Engineer: The target is bacterial zeta toxin: MQAVLFIGLQASGKSSFYKDRFFSTHVRINLDQLRTRHREQKLLSVCLETDLPFVIDNTNPTRRIRSAYIAAARAARYSVIGYYFQSRVEQCLTRNRLRPKPVPDVGILSTARTLERPAFDEGFDALRYVRLTDSGFIDEEWCDAVQ

The starting nanobody is: QVQLVESGGGLVQAGGSLRLSCAVSGRSVSRYNMGWFRQAPGKEREFVAGIRWSGGSTYVADSAKGRFTISRDNAKNSVYLQMDSLKPEDTALYYCAAMVLNFNDKDWLEEDFIYWGQGTQVTVSS

A model of the two together, with the target as the first chain:
């Protein structure tokens, strides 16, 4: 089973990418939609107990936050796949302002200050880099030089 | 269905010791971060001790530090709370609880726990 972690700023394209690539195959676990950590715990527990593939569609900015999801997934013997979304602050601020329900700019700026690049030593079996372009998403292998 | 059943509570003299047990059924205890909470009459429920599934690292609340020890026995699918040097203020209903995600080693938040036992009473007399 796959446990997919999205990593990136608000308005970096995570939810659109979920809809494009994972809507039919993976349960979406999104804290903004669930509103509470308790509901997140319960939905995640159901996925892990019933062998459902899922996507953690949150910002997941730090190694400490990611380690909780990775530990839970690996304990259930899931493959852990990370998708890092290109997180250029000015682009994310611009996209956010055009969203139907924008978040305050301070939320994006705060996340940008704490955002840590993913690394394989966190326990990812695969890492991908995602960019949103005029012609859609580009999904490529992770390397340390990407931004 | 995951169930948690506490046992080992009772009446004990101040300065004494007691060992609480939490039997886990339905799934392996090794899949959960396990914790003990307690609630004294008229007070809010408070965290006592926790043990992570991975690596077995533990955290004990300041009020119990040096006196209480949490441990896990995967073969018996159980978690234990060894309570030494008991004080009258340790009198409470003690709950075993389980959660899947733990984001912070020090902050074992009650709202993150999704499975709870019914509790076992500990009464410490002077």
């Amino acid at each position: 089973m796959q446990a997919v972690l999205f990593i990136g700023l608000q308005a970096s394209g995570k939810s659109s990418f979920y809809k494009d690539r994972f809507f039919s195959t993976h349960v979406r676990i999104n804290l903004d939609q669930l509103r509470t950590r308790h509901r997140e715990q319960k939905l995640l527990s159901v996925c892990l107990e019933t062998d459902l593939p899922f996507v953690i569609d949150n910002t997941n900015p730090t190694r400490r936050i990611r380690s909780a999801y990775i530990a839970a997934a690996r304990a259930a013997r899931y493959s852990v796949i990370g998708y890092y979304f290109q997180s250029r602050v000015e682009q994310c601020l611009t996209r956010n302002r055009l969203r139907p329900k924008p978040v305050p700019d301070v939320g994006i700026l705060s996340t940008a200050r704490t955002l840590e690049r993913p690394a394989f030593d966190e326990g990812f079996d695969a890492l991908r880099y995602v960019r949103l372009t005029d012609s859609g998403f580009i999904d490529e292998e992770w390397c340390d030089a990407v931004q | 269905q995951v169930q948690l059943v506490e046992s080992g509570g009772g009446l004990v003299q101040a300065g004494g010791s007691l060992r609480l047990s939490c039997a886990v059924s339905g799934r392996s205890v090794s899949r959960y971060n396990m914790g003990w909470f307690r609630q004294a009459p008229g007070k809010e429920r408070e965290f006592v001790a926790g043990i992570r599934w991975s690596g077995g690292s533990t955290y004990v609340a300041d009020s119990a530090k040096g006196r209480f020890t949490i441990s896990r026995d995967n073969a018996k699918n159980s978690v234990y709370l060894q309570m030494d040097s008991l004080k009258p203020e340790d009198t409470a209903l003690y709950y075993c609880a389980a959660m899947v995600l733990n984001f912070n080693d020090k902050d074992w938040l009650e709202e993150d726990f999704i499975y709870w036992g019914q509790g076992t009473q500990v009464t410490v007399s002077s």

How does it sit?

Analyst: Every structure and binding effect here is predicted, not measured. Numbering runs sequentially along each chain. The binder's CDR3 lays Val100, Leu101, Phe103 and Ile114 against target helices, around Gln41, Leu44 and Tyr69. Its Arg27, Tyr32 and Tyr115 hydrogen-bond to target Glu49, while Trp53 in CDR2 rests on target Ala71 and Ala75.

Engineer: What do tyrosine in place of Phe103 and glutamine in place of Glu111 do to the interaction?

Analyst: Nothing notable; it is predicted to hold. Tyr103 gives up packing against target Ile65, Ala68 and Tyr69 but hydrogen-bonds to Glu40, perhaps compensating. Gln111 keeps the backbone bond to target His38. The starting design remains the parent, our running best.

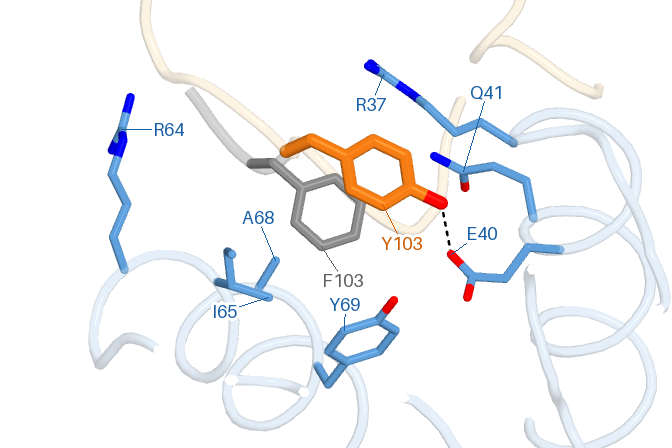
Tyrosine in place of Phe103 near target Arg37 and Glu40, with the old side chain gray, the new orange and the target blue. Dashes in these pictures mark polar contacts in a single prediction; a bond that most other predictions lack is treated as absent in the text.

Engineer: Is binding diminished with serine in place of Trp53, serine in place of Asn104 and glutamate in place of Asp107?

Analyst: No, predicted binding is greatly enhanced, and this design becomes the parent. Trp53's packing disappears and none of the new residues steadily touches the target, so the contacts don't explain the gain.

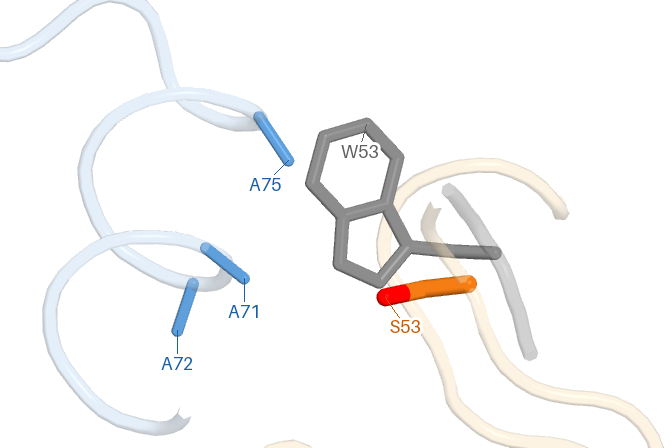
Serine in place of Trp53, near target Ala71 and Ala75.

Engineer: Would leucine in place of Val100 and aspartate in place of Ile114 be a step backward?

Analyst: Yes, predicted binding worsens sharply, with no reliable placement. Val100 fits against target Leu44 and Ser45, and Ile114 against target His38, Gln41 and Lys42. Leucine may crowd the first spot, while aspartate removes nonpolar surface from the second.

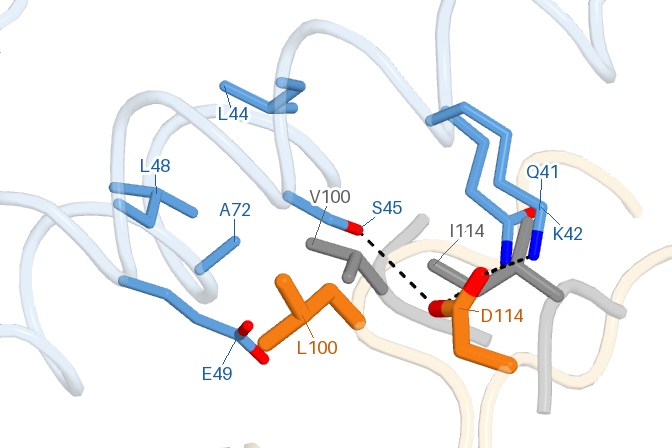
Leucine in place of Val100 and aspartate in place of Ile114, near target Gln41 and Ser45.

Engineer: What comes of aspartate in place of Gly55 and glutamate in place of Asp112?

Analyst: The modelled interaction tightens, giving a new parent. The longer Glu112 lies against target Arg37, which aspartate only grazes, and Phe103 regains a backbone bond to target Arg64. Asp55 in CDR2 makes no lasting contact, though either swap could contribute.

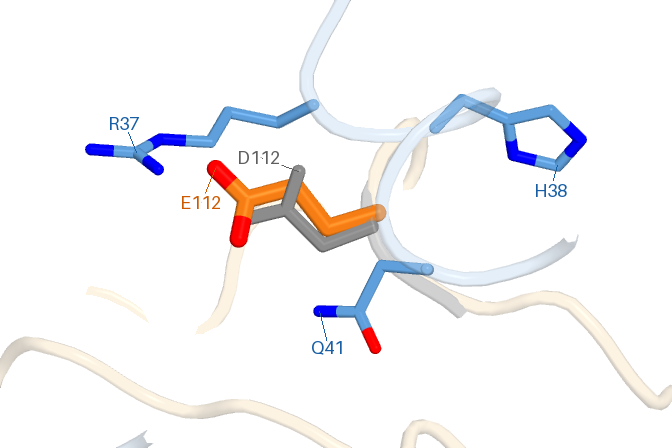
Glutamate in place of Asp112, near target Arg37.

Engineer: Does binding suffer with glutamate in place of Ser30, glutamate in place of Arg52 and phenylalanine in place of Ile114?

Analyst: Yes, predicted binding falls steeply, and the pose is uncertain. Glu52 should relieve the like-charge pairing of Arg52 with target Arg64, but a bulky ring at 114 or a new charge near target Ala75 may cost more.

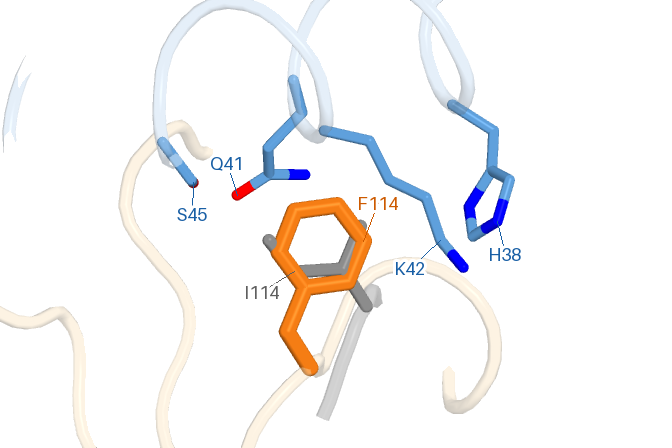
Phenylalanine in place of Ile114, near target His38 and Lys42.

Engineer: Would leucine in place of Arg52 and phenylalanine in place of Leu101 set the binder back?

Analyst: Yes, a long way, in the prediction. Phe101 keeps leucine's contacts, including target Leu44, Ala68 and Tyr69, and Leu52 removes a positive charge near target Arg64. The contacts leave this loss unexplained.

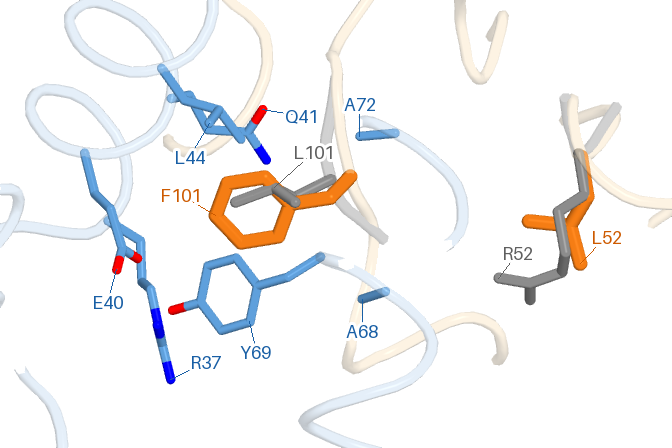
Phenylalanine in place of Leu101 and leucine in place of Arg52, with target Leu44 and Tyr69.

Engineer: What do leucine in place of Val100, arginine in place of Leu101 and tyrosine in place of Phe113 do?

Analyst: They greatly loosen the computed interaction, leaving the placement unclear. Arginine brings a charge to the largely nonpolar patch around target Leu44 and Ala68, a likely mismatch, and Leu100 may add crowding. Phe113 only brushes target His38 in the parent.

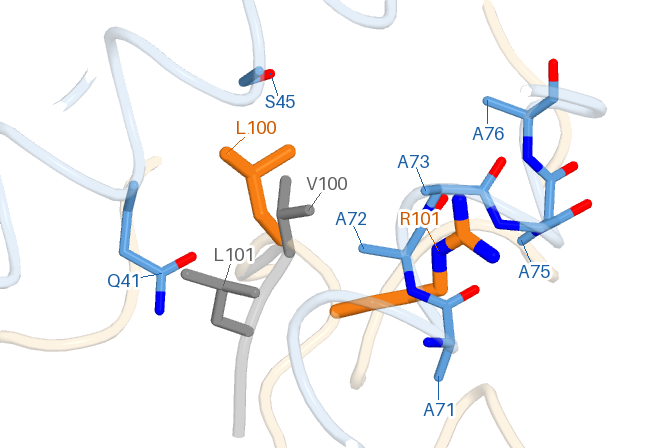
Arginine in place of Leu101 and leucine in place of Val100, laid onto the parent's pose near target Gln41 and Ala72.

Engineer: Is binding diminished with lysine in place of Arg27, tyrosine in place of Arg31 and glutamate in place of Arg52?

Analyst: Yes, predicted binding is much weaker. In CDR1, Lys27 and Tyr31 lose the arginines' hydrogen bonds to the target backbone at Glu49 and Leu48, and tyrosine's packing may be poor compensation. Losing Arg52 could also matter.

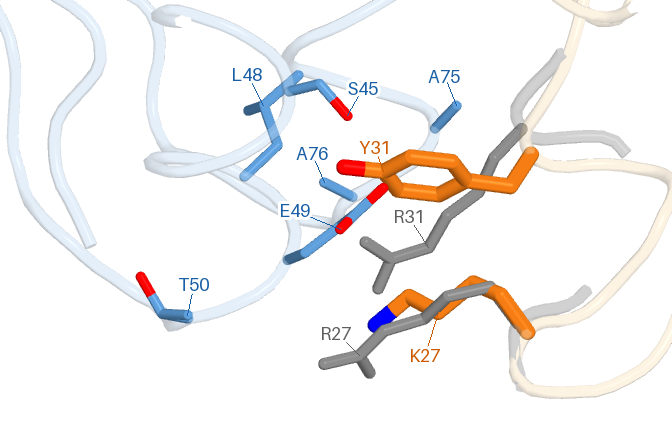
Tyrosine in place of Arg31 and lysine in place of Arg27, near target Leu48 and Glu49.

Engineer: Would lysine in place of Arg27, proline in place of Tyr32 and threonine in place of Leu101 be a step backward?

Analyst: Yes, a large predicted one, with no dependable pose. Proline cannot supply Tyr32's hydrogen bond to target Glu49, lysine may again lose Arg27's, and the small, polar threonine probably underfills leucine's spot.

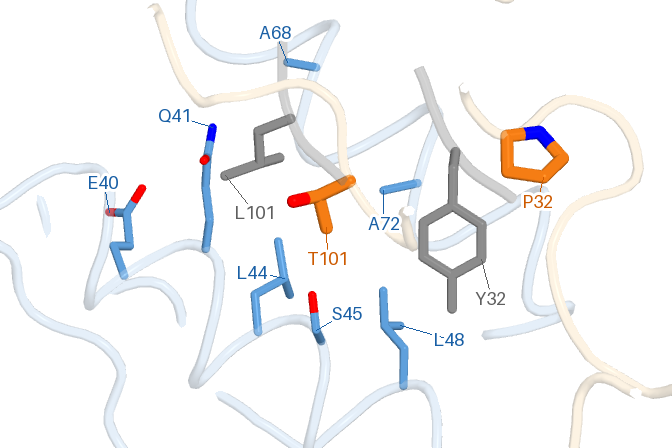
Threonine in place of Leu101 and proline in place of Tyr32, near target Leu44 and Ser45.

Engineer: What happens with tyrosine in place of Ser104, tyrosine in place of Asp105 and histidine in place of Phe113?

Analyst: The modelled interaction loosens severely, and the binder's position becomes doubtful. Ser104 and Phe113 scarcely meet the target, but Asp105 forms a salt bridge with target Arg64. Removing that negative charge is a plausible cause.

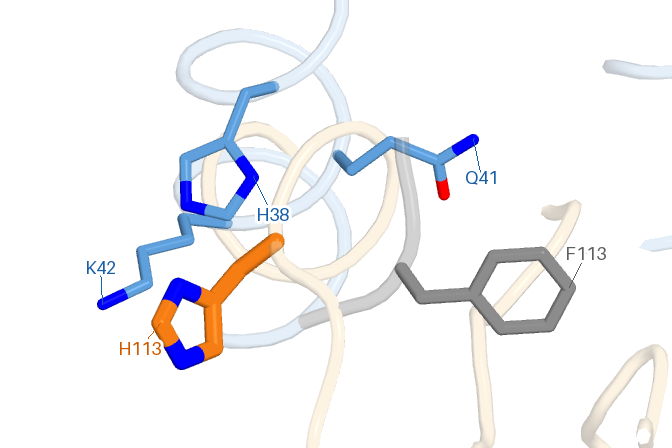
Histidine in place of Phe113, laid onto the parent's pose near target His38.

Engineer: Does binding weaken with alanine in place of Phe103 and leucine in place of Phe113?

Analyst: Yes, predicted binding drops heavily, with no clear placement. Phe103's ring spans target Arg37, Ile65, Ala68 and Tyr69, so a lone methyl probably leaves a gap. The swap at 113 might also disturb the loop.

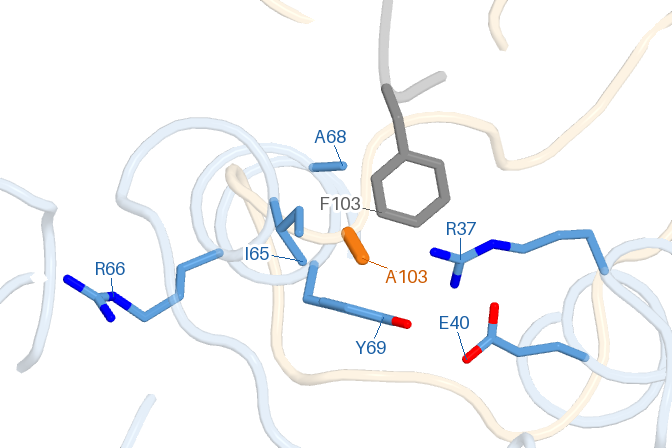
Alanine in place of Phe103, laid onto the parent's pose near target Ile65 and Tyr69.

Engineer: Would leucine in place of Val100, aspartate in place of Glu112 and aspartate in place of Ile114 lose ground?

Analyst: Yes, predicted binding is far worse and the pose unsettled. Shortening Glu112 may cost its contact with target Arg37, but the other two swaps already fail together, so they are the likelier cause.

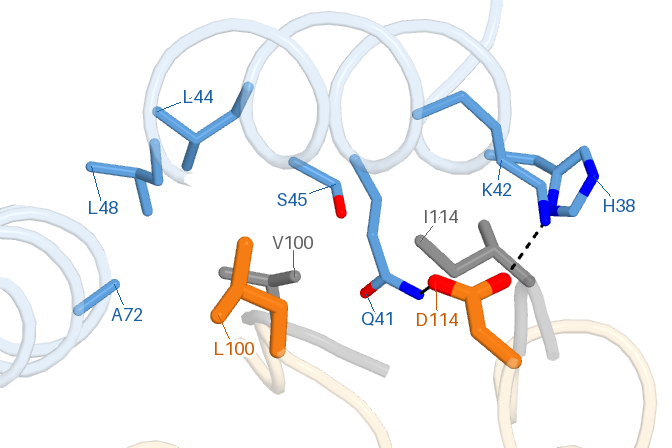
Leucine in place of Val100 and aspartate in place of Ile114, near target Lys42 and Leu44.

Engineer: What comes of tyrosine in place of Arg31, tryptophan in place of Tyr32 and arginine in place of Ser104?

Analyst: The computed interaction loosens. Binder positions 27, 31, 32 and 115 lose hydrogen bonds around target Ser45, Leu48 and Glu49, suggesting that the new rings upset this polar network. Arg104 also puts a like charge beside target Arg64.

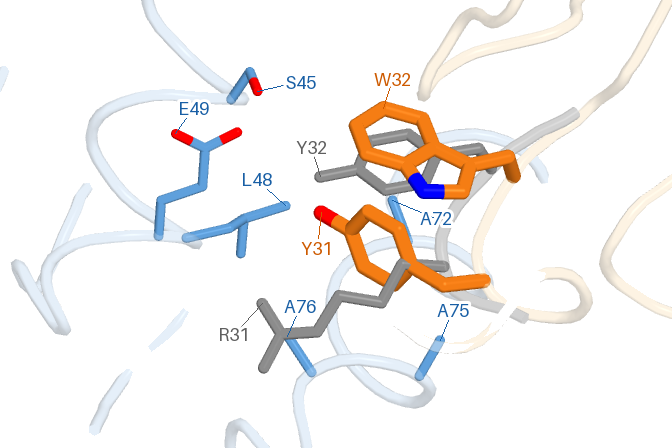
Tyrosine in place of Arg31 and tryptophan in place of Tyr32, near target Leu48 and Glu49.

Engineer: Is binding reduced with proline in place of Val100, valine in place of Ile114 and serine in place of Tyr115?

Analyst: Yes, drastically in the prediction, with no trustworthy pose. Proline may disrupt the backbone bond to target Gln41, valine offers less packing surface, and serine is probably too short to make Tyr115's bonds to target Ser45 and Glu49.

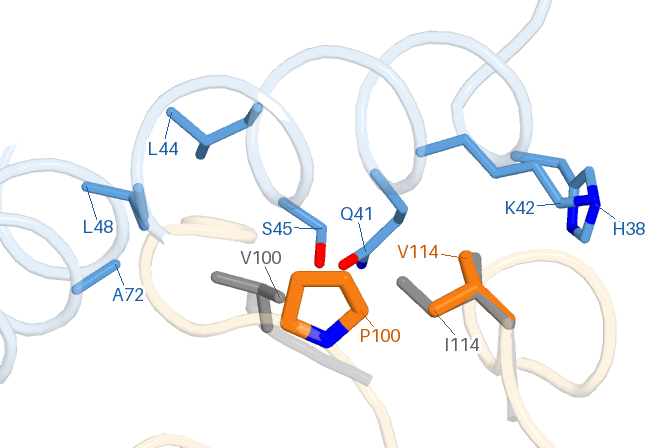
Proline in place of Val100 and valine in place of Ile114, laid onto the parent's pose near target Gln41 and Ser45.

Engineer: Would threonine in place of Leu101 and methionine in place of Ser104 set the binder back?

Analyst: Yes, expected binding worsens greatly, and the placement is unreliable. Ser104 only skims target Arg64, so suspicion falls mainly on losing Leu101's nonpolar bulk, though methionine could contribute.

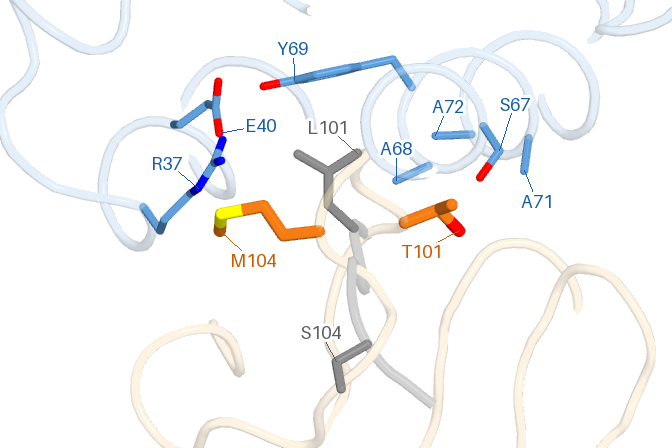
Threonine in place of Leu101 and methionine in place of Ser104, laid onto the parent's pose near target Ala68 and Tyr69.

Engineer: What do leucine in place of Ser53, proline in place of Leu109 and aspartate in place of Glu112 do?

Analyst: They tighten the predicted interaction, and this design becomes the parent. Leu53 adds a nonpolar contact with target Ala71, while Pro109 makes no steady contact but might stiffen CDR3. Asp112 gives up the packing against target Arg37, so that appears dispensable.

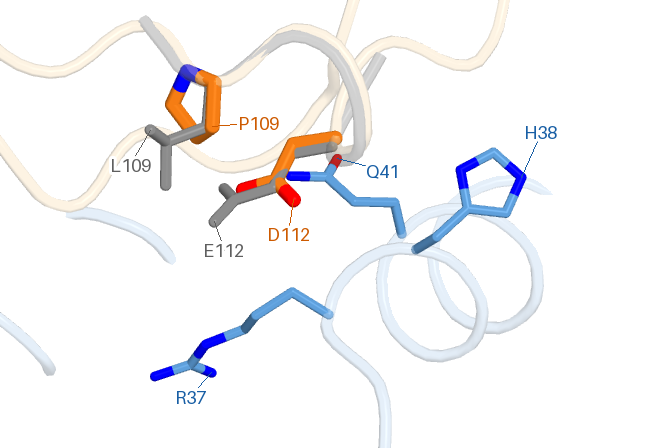
Aspartate in place of Glu112 and proline in place of Leu109, with target Arg37 and His38.

Engineer: Is binding diminished with lysine in place of Ser30, arginine in place of Leu53 and phenylalanine in place of Tyr115?

Analyst: Yes, modelled binding is far weaker. Lacking the hydroxyl, Phe115 loses the hydrogen bonds to target Ser45 and Glu49. Arg53 lies against target Ala71 and Ala72, which probably suit its charge poorly, and Lys30 finds no lasting partner.

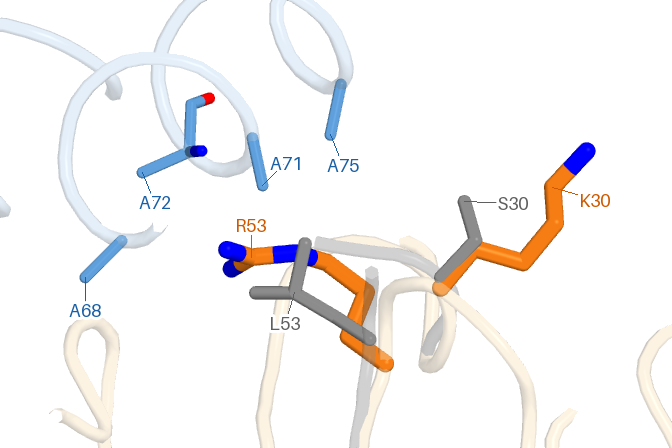
Arginine in place of Leu53 and lysine in place of Ser30, near target Ala71 and Ala72.

Engineer: Which design is best overall?

Analyst: The one carrying Leu53, Asp55, Ser104, Glu107 and Pro109. It has a confidently modelled interface and is predicted to bind far better than the start: QVQLVESGGGLVQAGGSLRLSCAVSGRSVSRYNMGWFRQAPGKEREFVAGIRLSDGSTYVADSAKGRFTISRDNAKNSVYLQMDSLKPEDTALYYCAAMVLNFSDKEWPEEDFIYWGQGTQVTVSS

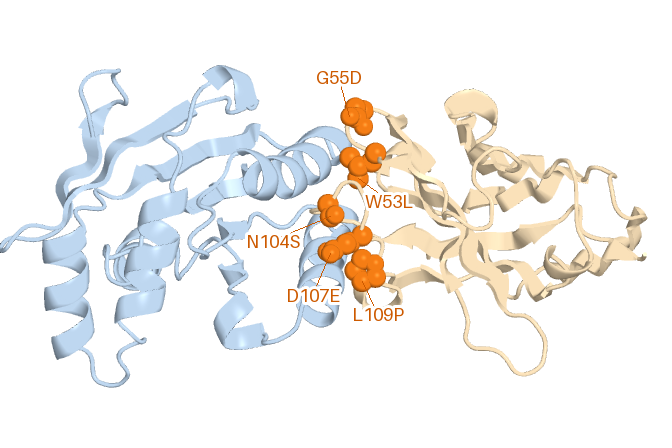
The final complex, with the target pale blue, the binder pale orange and the side chains that differ from the start as orange spheres.

Engineer: What does this target want from a binder?

Analyst: The predictions favor a closely fitted nonpolar core in CDR3: Val100, Leu101, Ile114 and an aromatic ring at 103. Around it, they favor Arg27, Arg31, Tyr32 and Tyr115 hydrogen-bonding to the target's Ser45, Leu48 and Glu49, and Asp105 pairing with target Arg64. The improved designs leave these alone and vary the edges, with serine or leucine at 53.

Designs that resize the aliphatic core or make it polar, remove the ring at 103, strip those hydrogen bonds or replace Arg52 are predicted to fare worse. Because the swaps come in groups, each position's share remains an inference.